# Nanobody substitutions against a TrmB domain protein

The target is a transcription regulator TrmB N-terminal domain-containing protein, possibly one domain of it: MSDTPEMSDLLDAEDPRFQQVLSCVFGIKTHESRTYLTLLDHPGSTVAELADVLDRDRSNINRSLTTLIEKGLAERERRLLDSGGYIYQYTGTELPEAKSMLHDALDEWVERVHRSIDDYGEEAAS

The starting binder is a nanobody, numbered sequentially along its chain: QVQLQESGGGLVQAGGSLRLSCAASGNIDSINIMGWYRQAPGKERELVAGITSKGRAFYADSVKGRFTISRDNAKNTVYLQMNSLKPEDTAVYYCAVTLLPYAPLGRSNAYWGQGTQVTVSS

Structure prediction before any mutation:
């Protein structure tokens, strides 16, 4: 079973869920999309807090957050504690912006596919 | 290195309108998303509106229908038309821009302006 959905999975789905769309278009695993959606409900969460909510270990959550940050879906901020130490808090890209990013990414992919279709056979050496 | 200059803030009565502008300069060939955040006293900075380089606009629920964002790519300038202003809209408004490819609006990887005060009296 693939952890990263393919575009064909969306095309076969009668009613694709938003989480499936996120995973397919951003190219992230299903559990990473779930982590992003959970982070939207829990802005400013630590790795430990997300691990508890998602019932996953901290190392898995940390890897998911790293992927989300790489894809522009999350960000972390270091906060100075009164005790003098630091804690990292994570926020998700707000849903309106993420939806715009999704639409643009899909549009770009479609445009590339159209060009590939149009360009086939234009070379003299076909 | 992008420099941002906001303008258009001020004092207005409830129900009134203001138009904010933000001009970007410097290494502007890679600007992707332009937009606005605001911060009221004692509150965290929050998204207001953004617009992608392809012209796709997005809005926070609290301003949808009242605010309109637009951009002029030739001038690298983003505008925020704010209509039907409410006292709750009182805040410092910050222009923000991101660069391709991994930079959503409004975080540590964005460029920020200095802010312009908007005050809506009741």
């Amino acid at each position: 079973m693939s952890d990263t959905p393919e575009m064909s999975d969306l095309l076969d789905a009668e009613d694709p869920r938003f989480q499936q769309v996120l995973s397919c278009v951003f190219g992230i695993k299903t559990h990473e999309s779930r982590t992003y959606l959970t982070l939207l409900d829990h802005p400013g969460s630590t790795v430990a807090e997300l691990a508890d909510v998602l019932d996953r270990d901290r190392s898995n959550i940390n890897r998911s957050l790293t992927t989300l940050i790489e894809k522009g879906l999350a960000e972390r901020e270091r906060r100075l504690l009164d005790s003098g130490g630091y804690i990292y808090q994570y926020t998700g890209t707000e849903l309106p912006e993420a939806k715009s990013m999704l639409h643009d990414a899909l549009d770009e992919w479609v445009e590339r596919v159209h060009r590939s279709i149009d360009d086939y056979g234009e070379e003299a050496a076909s | 290195q992008v420099q941002l200059q906001e303008s258009g803030g001020g004092l207005v009565q409830a129900g009134g309108s203001l138009r904010l502008s933000c001009a970007a300069s410097g290494n502007i060939d890679s600007i992707n998303i332009m937009g606005w955040y605001r911060q009221a006293p004692g509150k965290e900075r929050e998204l207001v509106a953004g617009i992608t380089s392809k012209g796709r606009a997005f809005y926070a629920d609290s301003v949808k229908g009242r605010f309109t964002i637009s951009r002029d790519n030739a001038k690298n300038t983003v505008y925020l038309q704010m209509n039907s202003l409410k006292p709750e809209d009182t805040a410092v408004y910050y222009c923000a821009v991101t660069l391709l490819p991994y930079a959503p609006l409004g975080r540590s990887n964005a460029y920020w302006g200095q802010g312009t005060q908007v005050t809506v009296s009741s």

The target site is rich in acidic residues. It spans a helical face from Pro96 to Glu108, a strand carrying Glu75 to Arg79, and loop residues Gly72, Thr93 and Glu94. The binder's CDR2 meets the helix, while CDR3 reaches the strand, the loops and target Glu97.

All structures and binding effects here come from computed models of the complex, not from measurements. Each design modifies the running best, initially the starting nanobody, and is compared with it.

## Design 1

Q: What does Arg56Leu do in CDR2?

A: It is predicted to weaken binding. Arg56 forms salt bridges with target Asp104 and Asp107 and lies against Ser100 and His103. The variant cannot be placed reliably, but leucine has no charge to offer these aspartates, a likely cause.

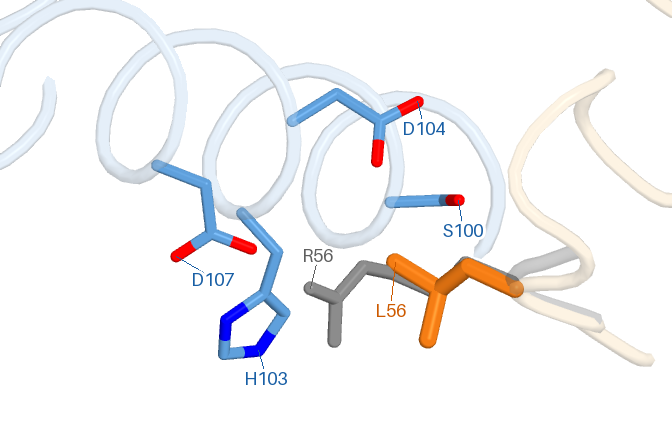
Arg56Leu near Ser100, His103, Asp104 and Asp107, with the old side chain gray, the new one orange and target residues blue. Here and below, any dashes link polar atoms that lie close in one sampled model; some don't hold up in repeat predictions, and the text doesn't count them.

## Design 2

Q: How does Phe58Arg, also in CDR2, fare?

A: Predicted affinity decreases. Phe58 rests on target Pro96, Glu97 and Ser100. Arginine might pair with the glutamate, yet no dependable complex emerges, suggesting that the ring's packing matters more here than charge.

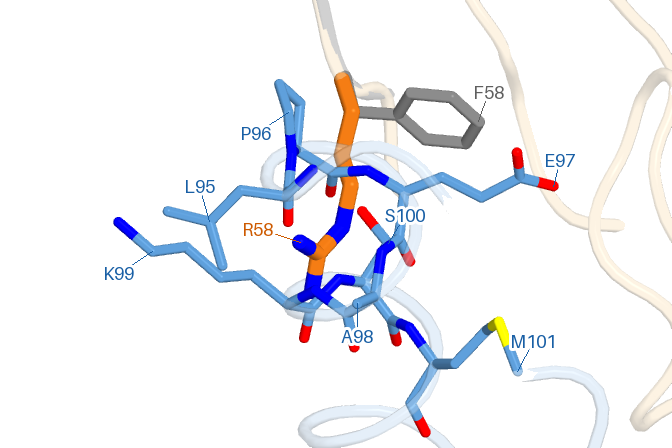
Phe58Arg overlaid on the earlier pose, near target Pro96, Glu97 and Ser100.

## Design 3

Q: What follows from Thr52Asn/Phe58Lys/Arg107Tyr?

A: The combination is predicted to impair binding. In CDR2, Thr52 hydrogen-bonds to target Asp104; in CDR3, Arg107 touches target Glu75 and hydrogen-bonds to Thr91. The new arrangement is uncertain. Losing the Phe58 ring may contribute, but the three effects cannot be separated.

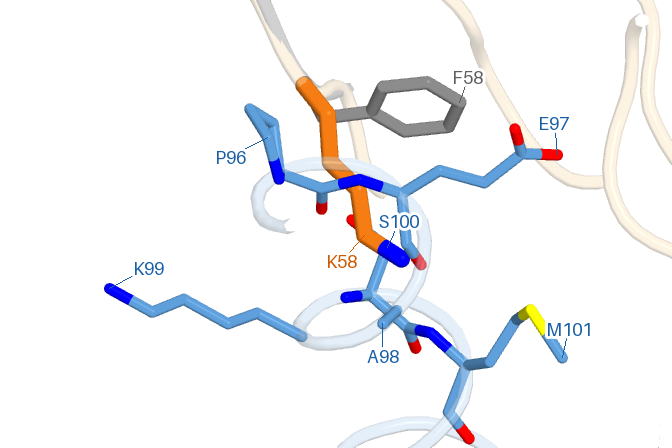
Phe58Lys superimposed on the earlier pose, beside target Pro96, Glu97 and Ser100.

## Design 4

Q: What is the effect of Pro104Leu in CDR3?

A: Predicted affinity is lower. Pro104 nestles against target Gly72 and Thr93. Leucine is also nonpolar, but it is bulkier and leaves the backbone freer, which may explain why the variant finds no convincing fit.

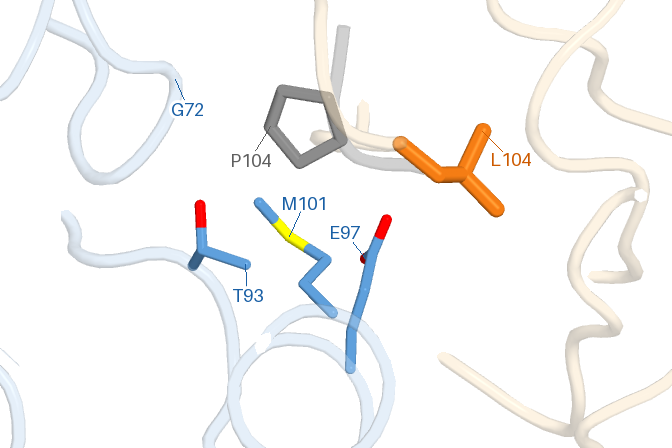
Pro104Leu with target Gly72, Thr93, Glu97 and Met101.

## Design 5

Q: What happens with Leu105Phe in CDR3?

A: This substitution is predicted to weaken binding. Leu105 hydrogen-bonds to target Glu97 through its backbone, which phenylalanine could also do, so that contact does not explain the result. The larger ring might shift the loop, though the variant's position is unresolved.

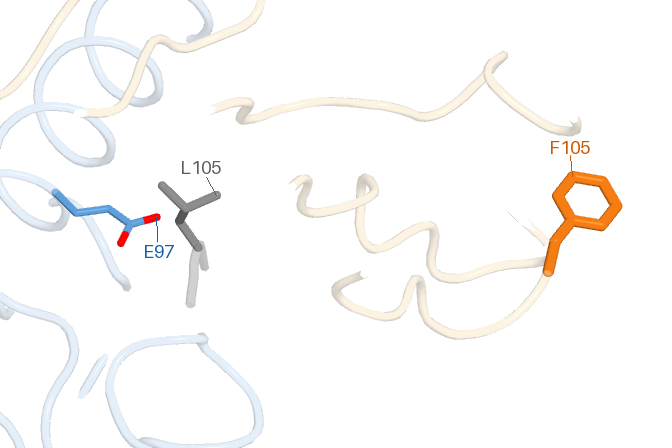
Leu105Phe mapped onto the earlier pose, next to target Glu97.

## Design 6

Q: How does CDR3 respond to Arg107Lys/Ser108Thr/Asn109Gln?

A: Predicted affinity is about the same. Arg107 contacts target Glu75 and Thr91, Ser108 hydrogen-bonds to Glu75 through backbone and side chain, and Asn109 has no regular partner. Each replacement keeps similar chemistry, although the model is too uncertain to show which contacts survive. The running best stays.

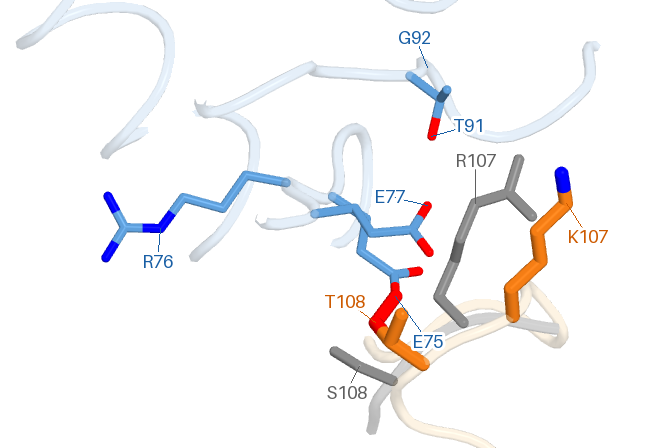
Arg107Lys and Ser108Thr near target Glu75, Arg76, Glu77 and Thr91.

## Design 7

Q: What does Phe58Gln do?

A: Predicted affinity decreases, and the variant has no trustworthy placement. Glutamine, like arginine, probably cannot replace the broad nonpolar face that phenylalanine presents to target Pro96, Glu97 and Ser100.

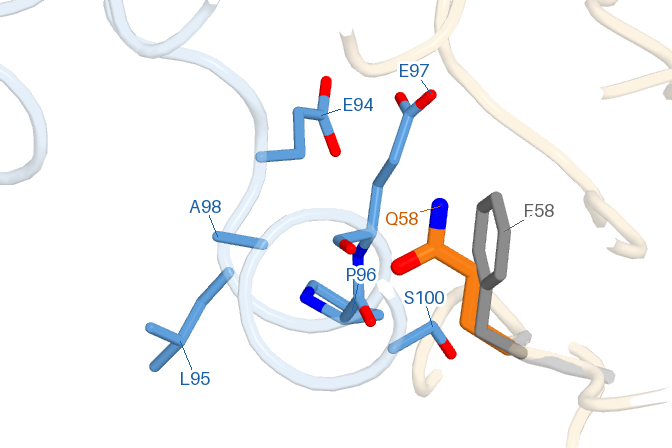
Phe58Gln overlaid on the earlier pose, near target Pro96, Glu97 and Ser100.

## Design 8

Q: How does Lys54Phe/Arg56Pro/Phe58Leu fare in CDR2?

A: Together these are predicted to impair binding. Lys54 grazes target Asp104, Asp107, Glu108 and Glu111, so replacing it and Arg56 removes two positive charges facing an acidic surface. The Phe58 ring goes too. Any of these could matter, and the new contacts are unknown.

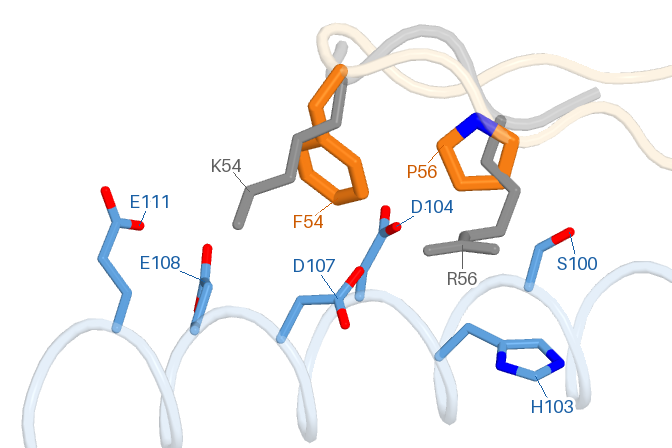
Lys54Phe and Arg56Pro set on the earlier pose, beside target Asp104, Asp107, Glu108 and Glu111.

## Design 9

Q: What follows from Arg56Asp?

A: Predicted affinity is lower, with no clear binding arrangement. Aspartate would put a negative charge beside target Asp104 and Asp107. Since neutral leucine also loses, the shared cause is probably the missing salt bridges.

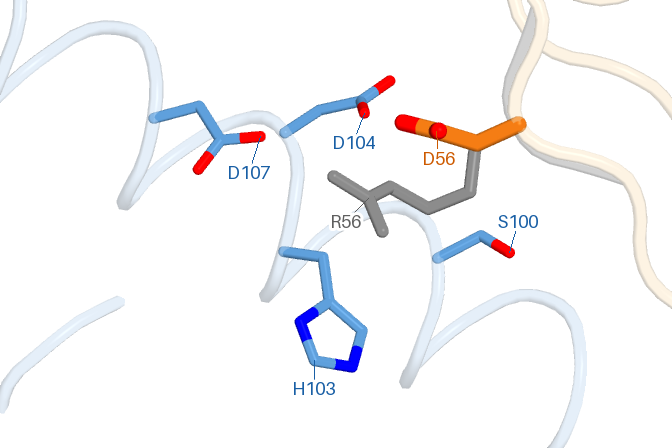
Arg56Asp superimposed on the earlier pose, near target His103, Asp104 and Asp107.

## Design 10

Q: What is the effect of Thr52Leu?

A: It is predicted to strengthen binding greatly and becomes the running best. The threonine's hydrogen bond to target Asp104 disappears, but Leu52 lies against both Ser100 and Asp104, and binder Arg56 gains packing against Asp104. Filling the space beside the helix appears to be worth more than that polar contact, even on an acidic surface.

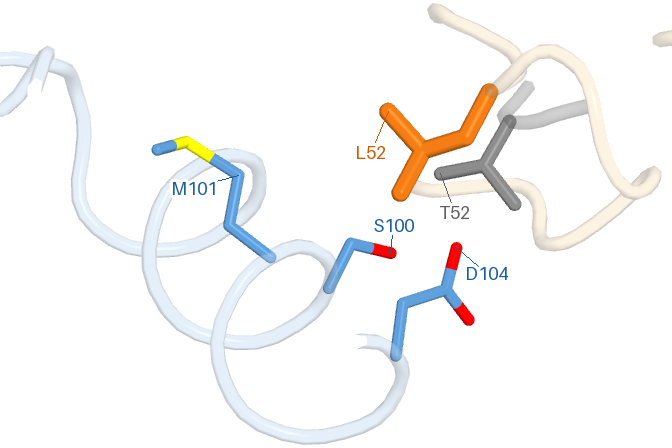
Thr52Leu with target Ser100, Met101 and Asp104.

## Design 11

Q: What happens with Leu52Asp/Ser108Arg/Asn109Gly?

A: Predicted affinity decreases sharply. In the running best, Ser108 hydrogen-bonds to the backbone of target Arg76, and Asn109 to Glu75. Both side chains are replaced, while Asp52 would bring negative charge near target Asp104. Repulsion is plausible, but the complex is poorly defined and no single cause is isolated.

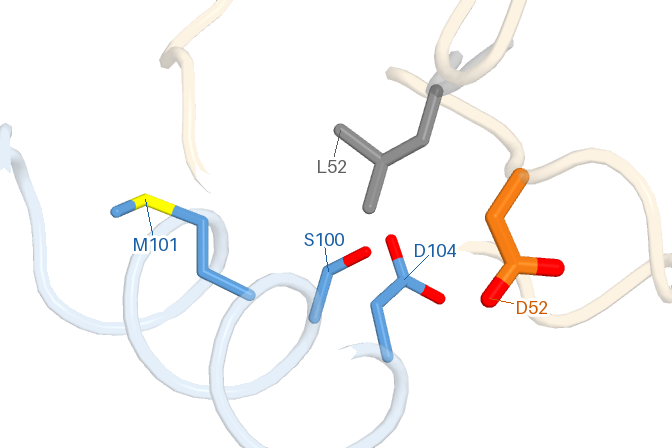
Leu52Asp near target Ser100, Met101 and Asp104.

## Design 12

Q: How does Ile33Ala/Leu100Gly/Ser108Val, spanning CDR1 and CDR3, fare?

A: The set is predicted to improve binding, and all three carry forward. Binder residue 33 only brushes target Glu97 before and after, and residue 100 has no lasting contact either way. Val108 trades serine's bond to target Arg76 for a backbone hydrogen bond to Glu75 and packing on Glu75 and Glu77. Leu52 meanwhile exchanges its contact with target Asp104 for one with Met101. The new packing may help, but the gain belongs to the set.

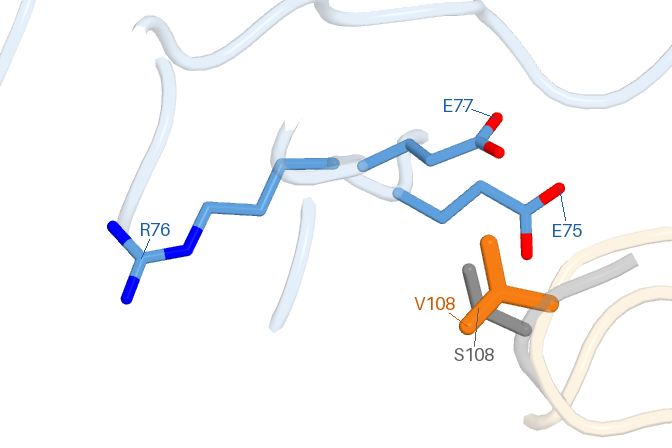
Ser108Val beside target Glu75, Arg76 and Glu77.

## Design 13

Q: What does Leu52Phe/Arg56Lys/Phe58Met do?

A: Predicted affinity is much lower. Leu52, Arg56 and Phe58 together cover the target helix from Pro96 to Asp107. The replacements keep charge and nonpolar character but alter all three shapes. Exact fit may therefore matter, though without a credible pose this remains an inference.

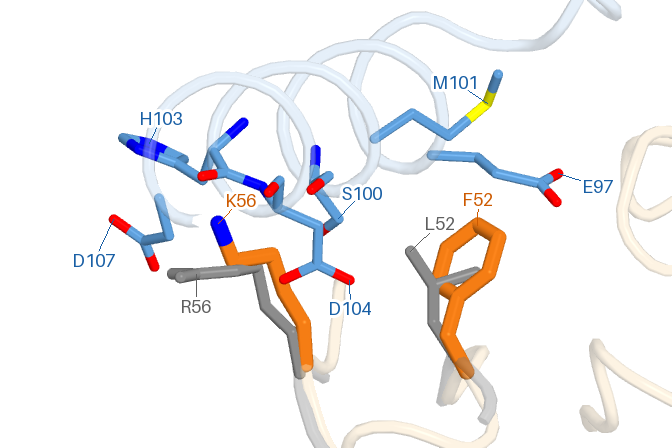
Leu52Phe and Arg56Lys mapped onto the earlier pose, near target Ser100, Met101, Asp104 and Asp107.

## Design 14

Q: What follows from Ala103Arg in CDR3?

A: Predicted affinity increases, and this design becomes the running best. Neither residue touches the target consistently, so contacts do not explain the gain. Longer-range attraction to the acidic target or an effect on loop shape is possible.

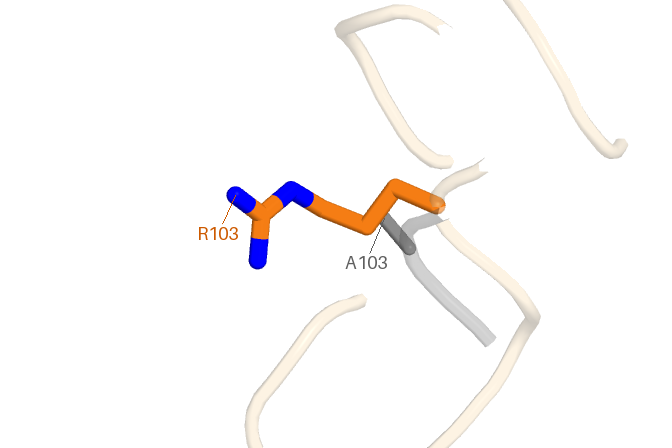
Ala103Arg, with no target residue close enough to be drawn.

## Design 15

Q: What is the effect of Gly106Thr in CDR3?

A: It is predicted to weaken binding severely. Gly106 only skims target Glu75, whereas threonine packs against it and forms a hydrogen bond. However, binder Arg107 and Asn109 lose their backbone hydrogen bonds to Glu75, and Leu105 stops packing on target Glu97. The added side chain seems to win a local contact by displacing the surrounding loop.

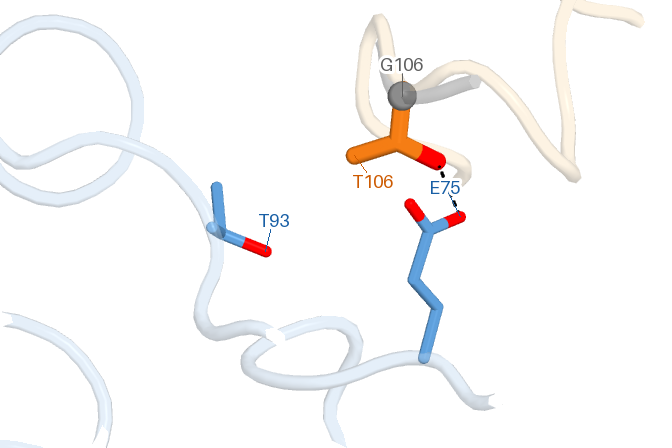
Gly106Thr with target Glu75 and Thr93.

## Design 16

Q: What happens with Phe58Ile/Leu105Phe/Val108Tyr?

A: Predicted affinity decreases steeply, leaving the variant's placement in doubt. The substitutions remove the ring over target Pro96 and enlarge the residues against target Glu97 and the Glu75–Glu77 strand. Leu105Phe is unfavorable alone in design 5, but its share here is unknown.

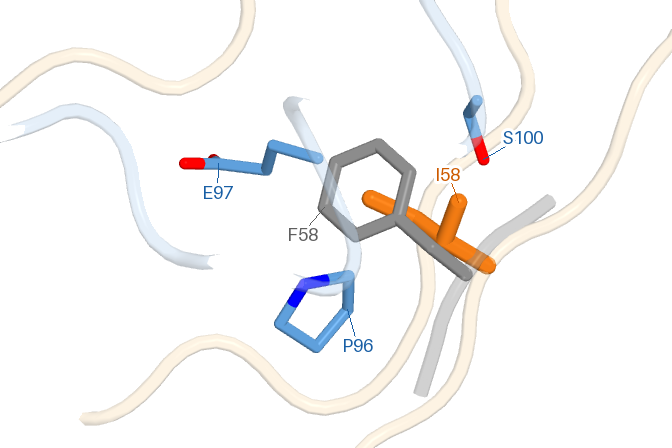
Phe58Ile near target Pro96, Glu97 and Ser100.

## Design 17

Q: What does Val108Gly do?

A: It is predicted to impair binding. Glycine keeps the backbone hydrogen bond to target Glu75 but loses valine's packing on Glu75 and Glu77. This suggests that the side chain itself contributes, perhaps also by steadying the loop.

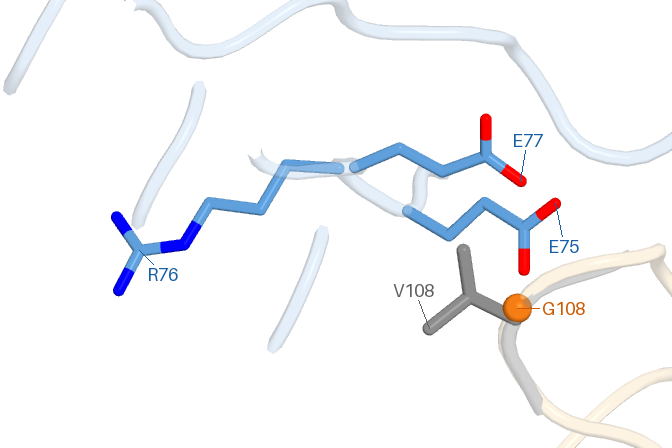
Val108Gly beside target Glu75, Arg76 and Glu77.

## What the predictions favor

The overall best is design 14, carrying Ile33Ala/Thr52Leu/Leu100Gly/Ala103Arg/Ser108Val: QVQLQESGGGLVQAGGSLRLSCAASGNIDSINAMGWYRQAPGKERELVAGILSKGRAFYADSVKGRFTISRDNAKNTVYLQMNSLKPEDTAVYYCAVTLGPYRPLGRVNAYWGQGTQVTVSS

Its predicted affinity is much higher than the starting nanobody's, and its interface is modelled with moderate confidence.

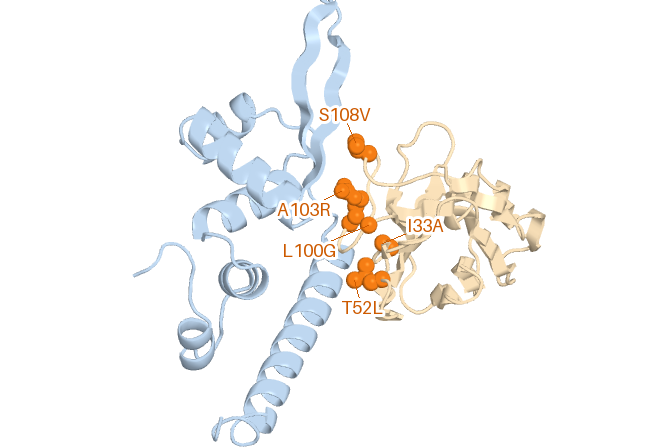
The final complex, with the target pale blue, the binder pale orange and side chains that differ from the start as orange spheres.

Along the target helix, the predictions favor closely fitting nonpolar residues next to positive charges: binder Leu52 on Ser100 and Met101, Phe58 on Pro96, Glu97 and Ser100, and Arg56 paired with Asp104 and Asp107. Binder Lys54 also forms a salt bridge with target Glu108, and framework Leu47 touches target Glu94 and Pro96, though neither is tested alone.

In CDR3, they favor Pro104 against target Gly72, Thr93 and Glu97, Leu105 against Glu97, and glycine at 106. The backbones of binder residues 107 to 109 hydrogen-bond to target Glu75, while the compact Val108 side chain covers Glu75 and Glu77. Arginine is favored over alanine at binder position 103 without any steady contact.

The predictions argue against leucine or aspartate at binder position 56, polar replacements for Phe58, extra bulk at 104 to 106, and removing the side chain at 108. Positive charge helps only in some places on this acidic target, and a new hydrogen bond is a poor trade if it disturbs the loop's other contacts.